# Designing a nanobody against a dienelactone hydrolase domain

The target is a dienelactone hydrolase domain-containing protein from a Clostridia bacterium.

Target sequence: MFCPDIIQRERFLYSEKTEAYQHFIKNNGFEYYKEIEDLIAKLKLIYDKVFIVGFSVGATIAWRCCEHPKCDGIVCCYGSRILDYIELQPSCPVLLLFAEQDSFDVEKVSEHLAGKTNIDLHILHASHGFMDHYSDCFNKEQSQISKTCIRQFIKWHS

Starting nanobody, numbered sequentially along the chain: QVQLQESGGGLVQAGGSLRLSCAASGRGVSRYSLGWFRQAPGKEREFVAAVSWDGGSTYYADSVKGRFTISRDNAKNTVFLQMNSLKPEDTAVYYCAGKRYGLLTGVEELIDYWGKGTQVTVSS

In silico complex, binder last:
Amino acid sequence: MFCPDIIQRERFLYSEKTEAYQHFIKNNGFEYYKEIEDLIAKLKLIYDKVFIVGFSVGATIAWRCCEHPKCDGIVCCYGSRILDYIELQPSCPVLLLFAEQDSFDVEKVSEHLAGKTNIDLHILHASHGFMDHYSDCFNKEQSQISKTCIRQFIKWHS
Amino acid sequence: QVQLQESGGGLVQAGGSLRLSCAASGRGVSRYSLGWFRQAPGKEREFVAAVSWDGGSTYYADSVKGRFTISRDNAKNTVFLQMNSLKPEDTAVYYCAGKRYGLLTGVEELIDYWGKGTQVTVSS
């Protein structure tokens, strides 16, 4: 029996440095979700449940997979550009963990998302990157709260 | 500001039933996930049940699954907890809880609003 819970997180994690982010945007990096959708389809041939966890820009890439029929659940940690894809309607459960201090209006994005089905959303008392142990913004307490939310989410949807 | 008001608590014999109600009022409450926590004497407050803002998803603690049912009436912004097959272990103060933006979870630190609580006592 195969029950993978988290796959490919490191492929979605980008440096918080401004230069790396600007390069990512200029090269249409958010279109990378198509590669992730192909991977989901392949993993479902082997595993009963497939969950995607993404951080920062990887969270927005993960969000773009939310309509894929074979995805069993998605976790988006402090996603950077989810508002640009706000029209998507999740066909699987989505857990969104935002930092209250980020480069965008977190309250506005949260209000748009809250009316959608399949959404579970929390705003942590932290800054972008708060779950990255090597970030200047790492927050142990808020990271632990977020990990508890993720474990509960996976448990409820497995 | 948001207010949560519980009612329906009381004394009941083991095996009996009670129905708790929580009326939510204030700006934006129709979009809140609502739910119940409980705190037994000498114990930490624990999650009991939650329902999404639209009523489409419900969740239960393992200890009450199959015995308790949560529901909501969005026209009245009221959530209910039907408690059947009550046990002495269910004796606690039951708190209504509200969460903006998404589902109320068992993570107490993420709850935005709390009611004052209502006592449920189950005698043997």
């Amino acid at each position: 029996m195969f029950c993978p819970d988290i796959i490919q997180r490191e492929r979605f994690l980008y440096s918080e440095k401004t230069e790396a982010y600007q390069h990512f945007i200029k090269n249409n990096g958010f279109e990378y979700y198509k590669e992730i959708e192909d991977l989901i389809a392949k993993l479902k041939l082997i595993y009963d449940k497939v969950f995607i966890v993404g951080f920062s820009v990887g969270a927005t890439i993960a969000w773009r997979c939310c309509e894929h029929p074979k995805c069993d659940g998605i976790v988006c940690c402090y996603g950077s550009r989810i508002l640009d894809y706000i029209e998507l309607q999740p066909s699987c459960p989505v857990l969104l963990l935002f930092a209250e201090q980020d480069s965008f209006d977190v309250e506005k994005v949260s209000e748009h998302l809250a009316g959608k089905t399949n959404i579970d959303l929390h705003i942590l008392h932290a800054s972008h990157g708060f779950m990255d142990h090597y970030s200047d913004c790492f927050n142990k307490e808020q990271s632990q709260i977020s990990k508890t939310c993720i474990r509960q989410f996976i448990k409820w949807h497995s | 500001q948001v207010q949560l008001q519980e009612s329906g608590g009381g004394l009941v014999q083991a095996g009996g039933s009670l129905r708790l109600s929580c009326a939510a009022s204030g700006r934006g409450v129709s979009r809140y996930s609502l739910g119940w926590f409980r705190q037994a004497p000498g114990k930490e407050r624990e999650f009991v049940a939650a329902v999404s803002w639209d009523g489409g998803s419900t969740y239960y603690a393992d200890s009450v699954k199959g015995r308790f049912t949560i529901s909501r009436d969005n026209a009245k912004n009221t959530v209910f907890l039907q408690m059947n097959s009550l046990k002495p272990e269910d004796t606690a103060v039951y708190y209504c809880a509200g969460k903006r933006y998404g589902l109320l979870t068992g993570v107490e630190e993420l709850i935005d609003y709390w009611g004052k609580g209502t006592q449920v006592t189950v005698s043997s």

Every structure and binding outcome here comes from computation, not measurement.

## Contacts from CDR2 and CDR3

Problem: What happens when the nanobody's tryptophan 53 changes to tyrosine and lysine 99 to isoleucine?

Solution: Predicted affinity falls, and no reliable pose emerges. Trp53 in CDR2 and Lys99 in CDR3 had hydrogen-bonded to the backbone of target Ala114 and Leu121, respectively. Isoleucine's side chain cannot make such a bond.

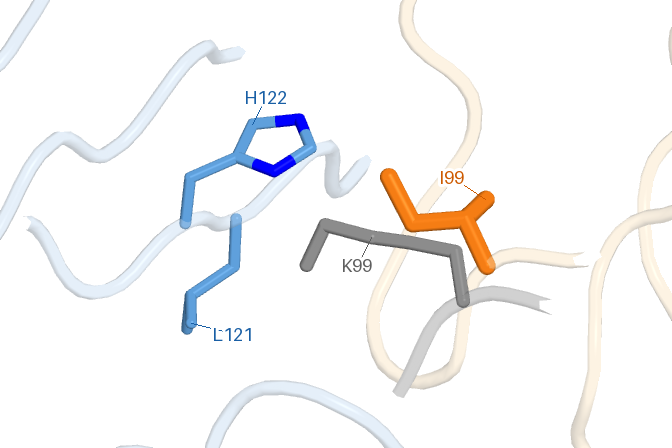
Lysine 99 to isoleucine near target Leu121 and His122, with the old side chain gray, the new orange and target residues blue. Dashes in these pictures mark polar contacts in a single prediction; the text follows the consensus of the predictions, so the two can differ.

Problem: How do tyrosine 59 to glutamine and leucine 110 to arginine fare?

Solution: The modelled interaction gets much weaker, with no dependable pose. Tyr59 in CDR2 had rested against target Trp156, and Leu110 in CDR3 against target His122 and Ile145. Polar replacements may suit these surfaces poorly.

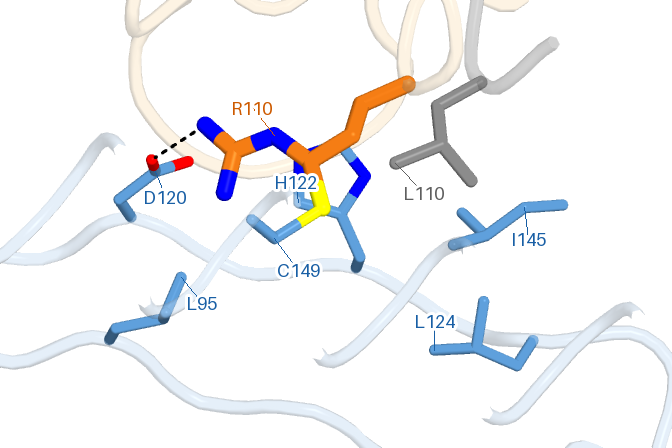
Leucine 110 to arginine near target His122, Ile145 and Cys149.

Problem: What about leucine 103 to lysine with leucine 110 to serine?

Solution: The predicted effect is strongly negative. Leu103 had contacted target Trp156 and bonded through its backbone to target Asp120. Two hydrophobic side chains go at once, and the uncertain pose cannot separate their effects.

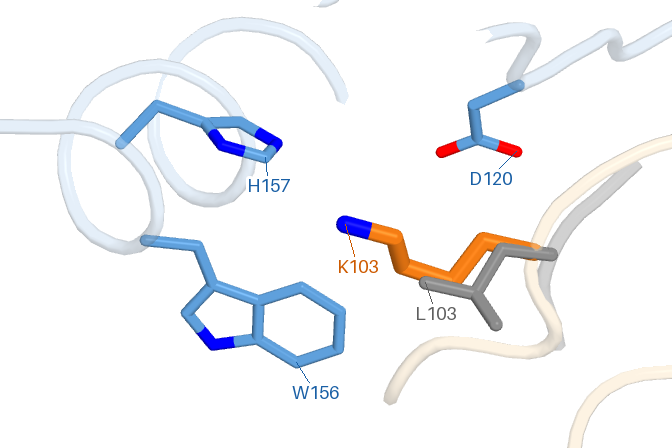
Leucine 103 to lysine near target Asp120 and Trp156.

Problem: Does tryptophan 53 to tyrosine with leucine 103 to arginine help?

Solution: The pair is expected to hurt. Both substitutions alter residues touching the target, and without a trustworthy pose the cause stays unclear.

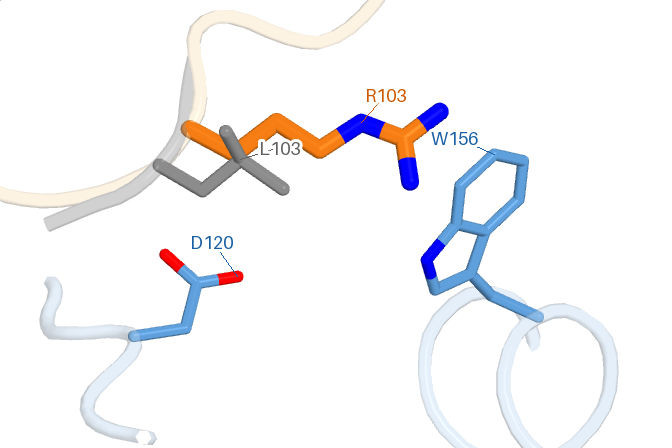
Leucine 103 to arginine beside target Asp120 and Trp156.

Problem: What follows from glycine 102 to lysine and leucine 104 to methionine?

Solution: Predicted affinity falls, leaving the pose unresolved. Gly102 had skimmed the target strand from Ile119 to Leu121, and Leu104 had grazed target Trp156. Lysine may be too bulky so near the strand.

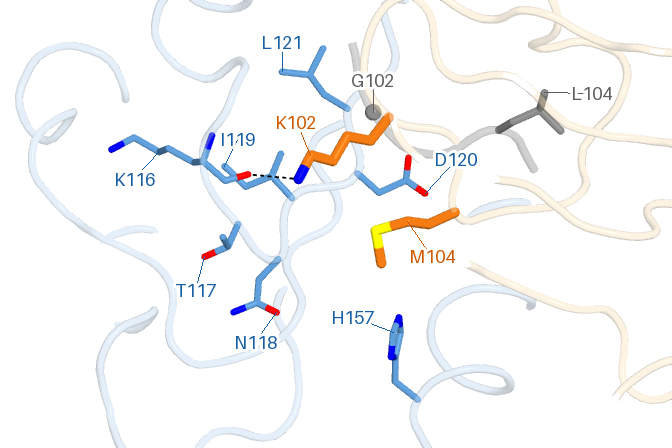
Glycine 102 to lysine and leucine 104 to methionine, with target residues including Ile119, Asp120 and Leu121.

Problem: How does the design respond to tryptophan 53 to alanine and leucine 110 to glycine?

Solution: This is predicted to be highly deleterious, and no pose is convincing. Both substitutions plausibly strip away packing, against target Gly115 at one site and His122 and Ile145 at the other.

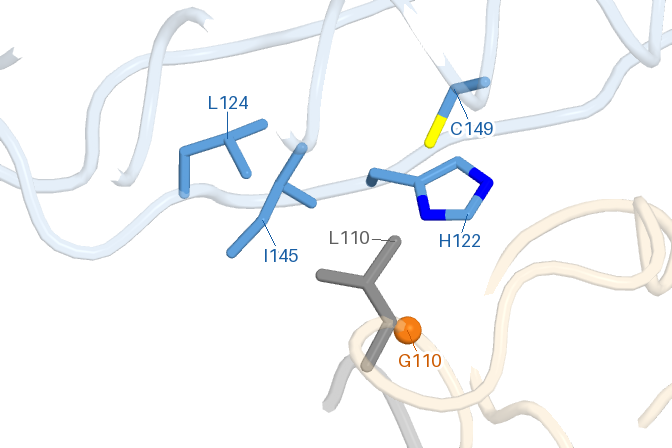
Leucine 110 to glycine near target His122, Ile145 and Cys149.

## CDR3 along the target strand

Problem: What does leucine 104 to asparagine do alone?

Solution: Predicted affinity rises, and this design becomes the incumbent, the best so far. Position 104 trades slight contact with target Trp156 for slight contact with His122, Cys149 and Gln152. Elsewhere, the nanobody's Arg100 gains a salt bridge to target Glu111 and Tyr101 packs against target Ala114, while Trp53 loses its bond and packing. The benefit may therefore be indirect.

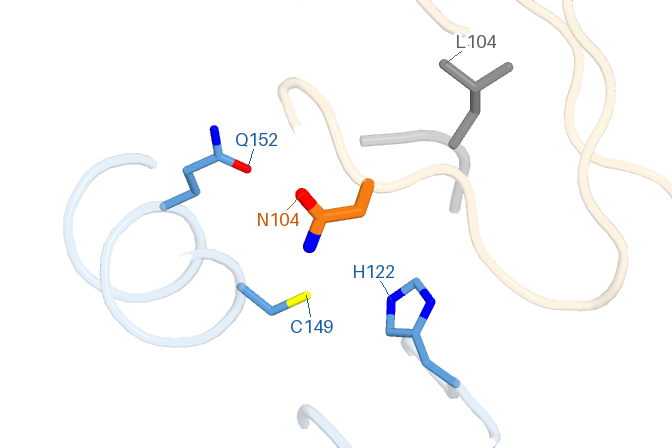
Leucine 104 to asparagine near target His122, Cys149 and Gln152, with the old binder overlaid on the new pose.

Problem: Is there room for glycine 102 to alanine?

Solution: Predicted affinity falls sharply, with no reliable pose. Gly102 had only brushed target Asp120 and Leu121. The added methyl may disturb the loop in this particular design.

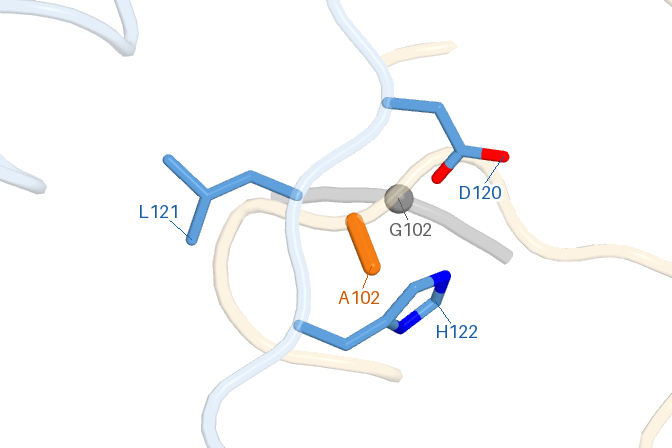
Glycine 102 to alanine beside target Asp120, Leu121 and His122.

Problem: What comes of tryptophan 53 to tyrosine, leucine 103 to arginine and threonine 105 to isoleucine?

Solution: The modelled interaction gets stronger, and all three are carried forward. Tyr53 and Arg103 replace glancing contacts with hydrogen bonds to the backbone of target Ala114. Arg103 also bonds to target Ile119 and Asp120, while Ile105 has no lasting contact.

The nanobody's Gly102 now pairs backbone to backbone with target Leu121, and Arg31 replaces Arg100 in bridging to target Glu111. Its Asp62 loses a bridge to target Lys155. The first two substitutions were unfavorable without Asn104 and Ile105, so context seems to matter.

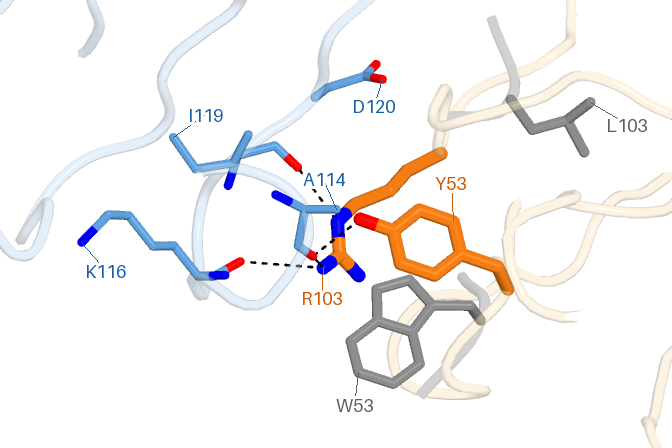
Leucine 103 to arginine and tryptophan 53 to tyrosine near target Ala114, Ile119 and Asp120.

Problem: How do asparagine 104 to serine and glycine 106 to aspartate compare?

Solution: The predicted effect is negative. Ser104 gains a hydrogen bond to target Asp120, and Asp106 grazes target Gln152 as glycine did. These contacts do not explain the decline.

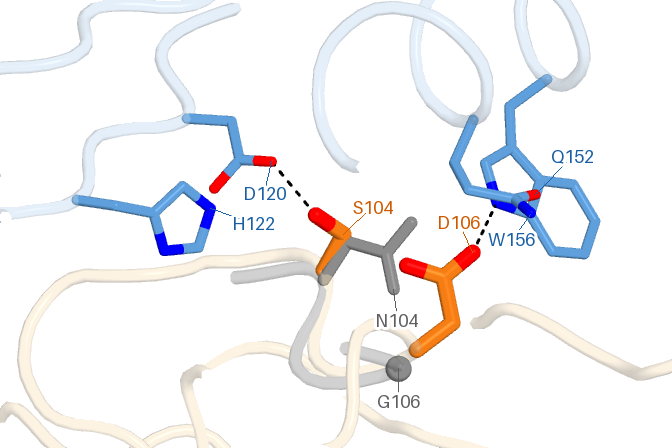
Asparagine 104 to serine and glycine 106 to aspartate near target Asp120 and Gln152.

Problem: What about the reversal, asparagine 104 to leucine?

Solution: The modelled interaction weakens. Leucine gives up asparagine's light target contacts. Although the nanobody's Lys99 gains bonds to target Leu121 and His122, Arg31 loses its salt bridge and Tyr53 its hold on target Ala114. Asparagine may help position the loop.

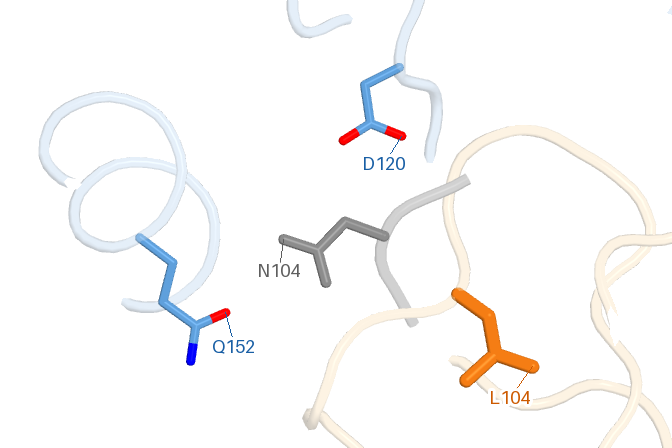
Asparagine 104 to leucine near target Asp120 and Gln152.

Problem: What happens with glycine 102 to alanine plus isoleucine 111 to leucine?

Solution: The pair is predicted to be beneficial and joins the incumbent. Ala102 keeps the backbone pairing with target Leu121 and adds packing against His122. Position 111 has no steady contact either way. The nanobody's Lys99 and Asp112 gain hydrogen bonds to target Ile123 and His125, respectively, while Tyr59 leaves target Trp156 and Tyr101 loses its bond to target Glu107.

Alanine's earlier setback came before the strand pairing formed, which may explain the difference, though Leu111 could contribute.

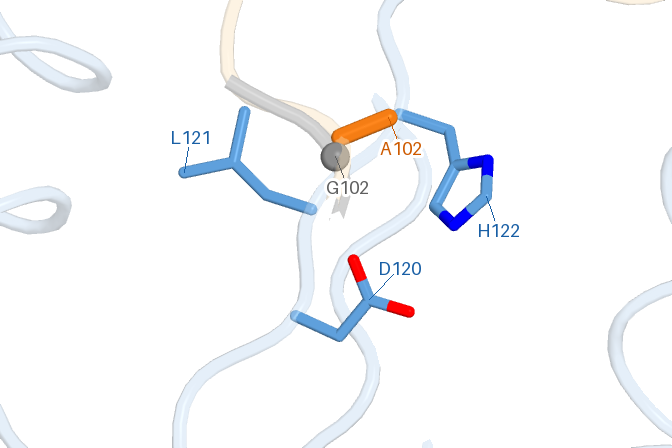
Glycine 102 to alanine against target Asp120, Leu121 and His122.

## CDR3 and the flanking helices

Problem: What is the effect of tyrosine 101 to histidine, leucine 110 to threonine and aspartate 112 to serine?

Solution: Predicted affinity drops steeply, and the pose becomes uncertain. Tyr101 had spanned target Ser110, Glu111 and Ala114 on a helix and Leu121 and Ile123 on the strand. Smaller side chains may sacrifice this packing, that of Leu110 and the bond from Asp112.

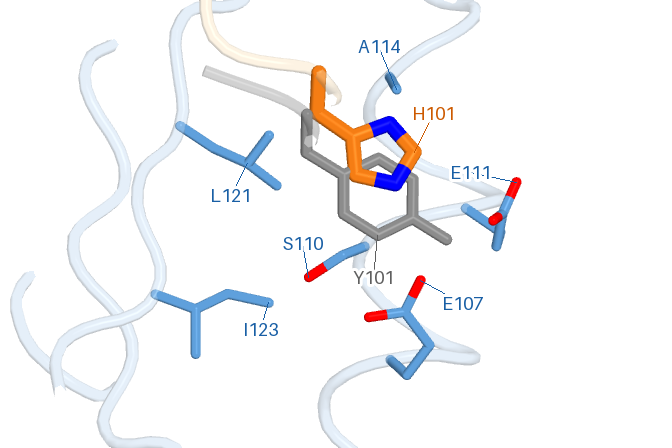
Tyrosine 101 to histidine amid target Glu111, Ala114, Leu121 and Ile123.

Problem: What does arginine 100 to serine change?

Solution: It is expected to hurt. The salt bridge to target Glu107 disappears and serine makes no steady contact, suggesting that this position needs reach and positive charge.

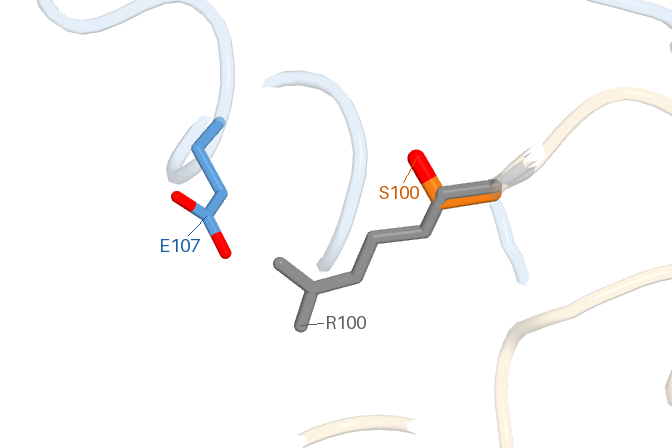
Arginine 100 to serine near target Glu107.

Problem: How do glycine 28 to threonine, alanine 102 to glycine and asparagine 104 to leucine fare?

Solution: The modelled interaction gets far weaker, without a dependable pose. Gly28 in CDR1 had no steady contact, but Ala102 and Asn104 had bonded through their backbones to target Leu121 and Asp120. Reverting them may unsettle that pairing.

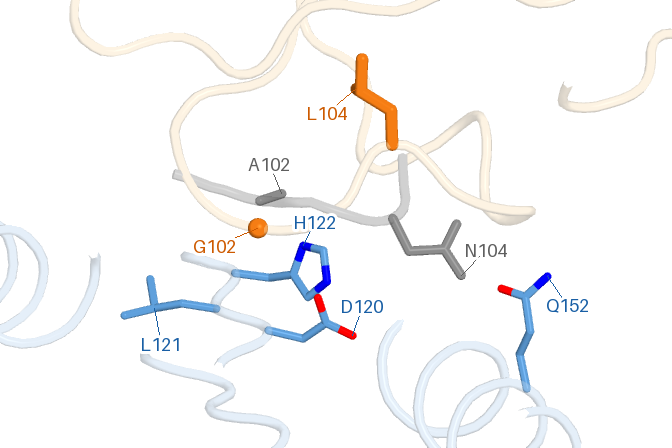
Alanine 102 to glycine and asparagine 104 to leucine near target Asp120, Leu121 and His122.

Problem: What results from arginine 100 to lysine with tyrosine 101 to lysine?

Solution: The predicted effect is strongly negative. The pose shifts, Lys100 misses target Glu107, and Lys101 replaces tyrosine's broad packing with a bond to the backbone of target Ala114. Renewed contacts with target Lys155 and Trp156 apparently cannot compensate, and the nanobody's Arg31 and Tyr53 lose interactions with the helix.

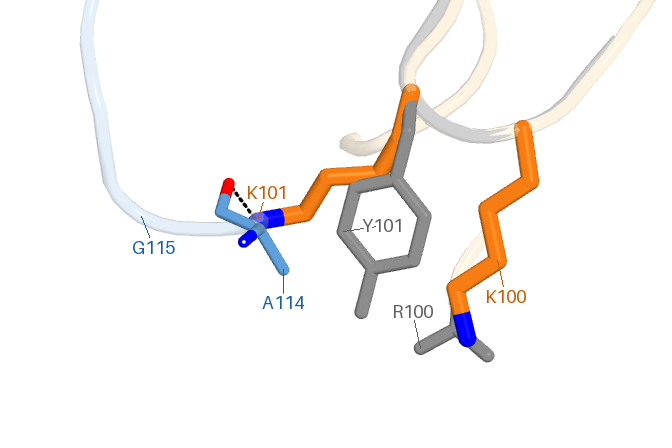
Tyrosine 101 to lysine and arginine 100 to lysine near target Ala114 and Gly115, with the old binder overlaid on the new pose.

Problem: And arginine 100 to lysine with arginine 103 to lysine?

Solution: Predicted affinity rises, and both are kept. Lys100 preserves the bridge to target Glu107. Lys103 retains the bonds to target Ile119 and Asp120, but packs against Ile119 instead of Asp120. The nanobody's Tyr101 gains a hydrogen bond and packing with target Glu107. Neither lysine can be credited alone.

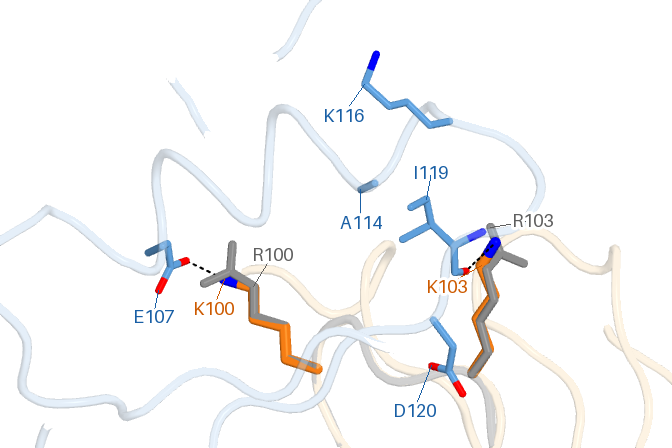
Arginine 103 to lysine and arginine 100 to lysine near target Glu107, Ile119 and Asp120.

## What this target wants

That last design is the best overall, with a confidently modelled interface and much higher predicted affinity than the start.

Final nanobody: QVQLQESGGGLVQAGGSLRLSCAASGRGVSRYSLGWFRQAPGKEREFVAAVSYDGGSTYYADSVKGRFTISRDNAKNTVFLQMNSLKPEDTAVYYCAGKKYAKNIGVEELLDYWGKGTQVTVSS

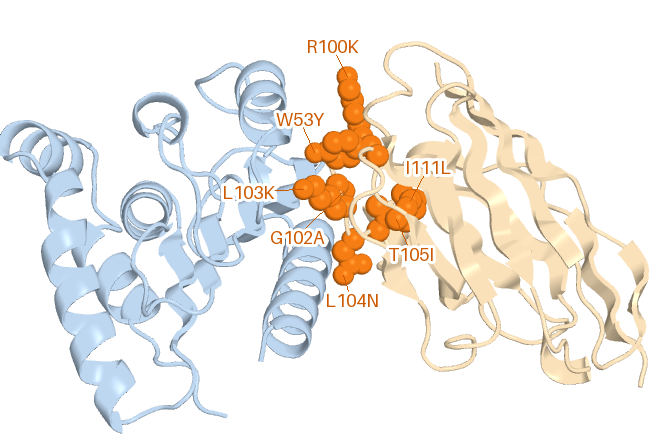
The final complex, with the target pale blue, the binder pale orange and side chains differing from the start as orange spheres.

The predictions favor a CDR3 that hydrogen-bonds along the target strand from Ile119 to Ile123. On the nanobody, this involves Lys99, a small residue at 102, a long basic side chain at 103, and asparagine rather than leucine at 104. Asp112 extends the contact to target His125.

Facing the target's acidic helix, they favor positive charges at nanobody positions 31 and 100, for target Glu111 and Glu107. Tyr101 packs between helix and strand, while Tyr53 meets target Ala114. Hydrophobic Leu110 covers target His122, Ile145 and Cys149.

The models argue against removing the charge at 100 or replacing Tyr101 or Leu110, although those two were only changed alongside other residues. Substitutions at 53, 102 and 103 are best judged in context, since the same ones appear in both favorable and unfavorable predictions.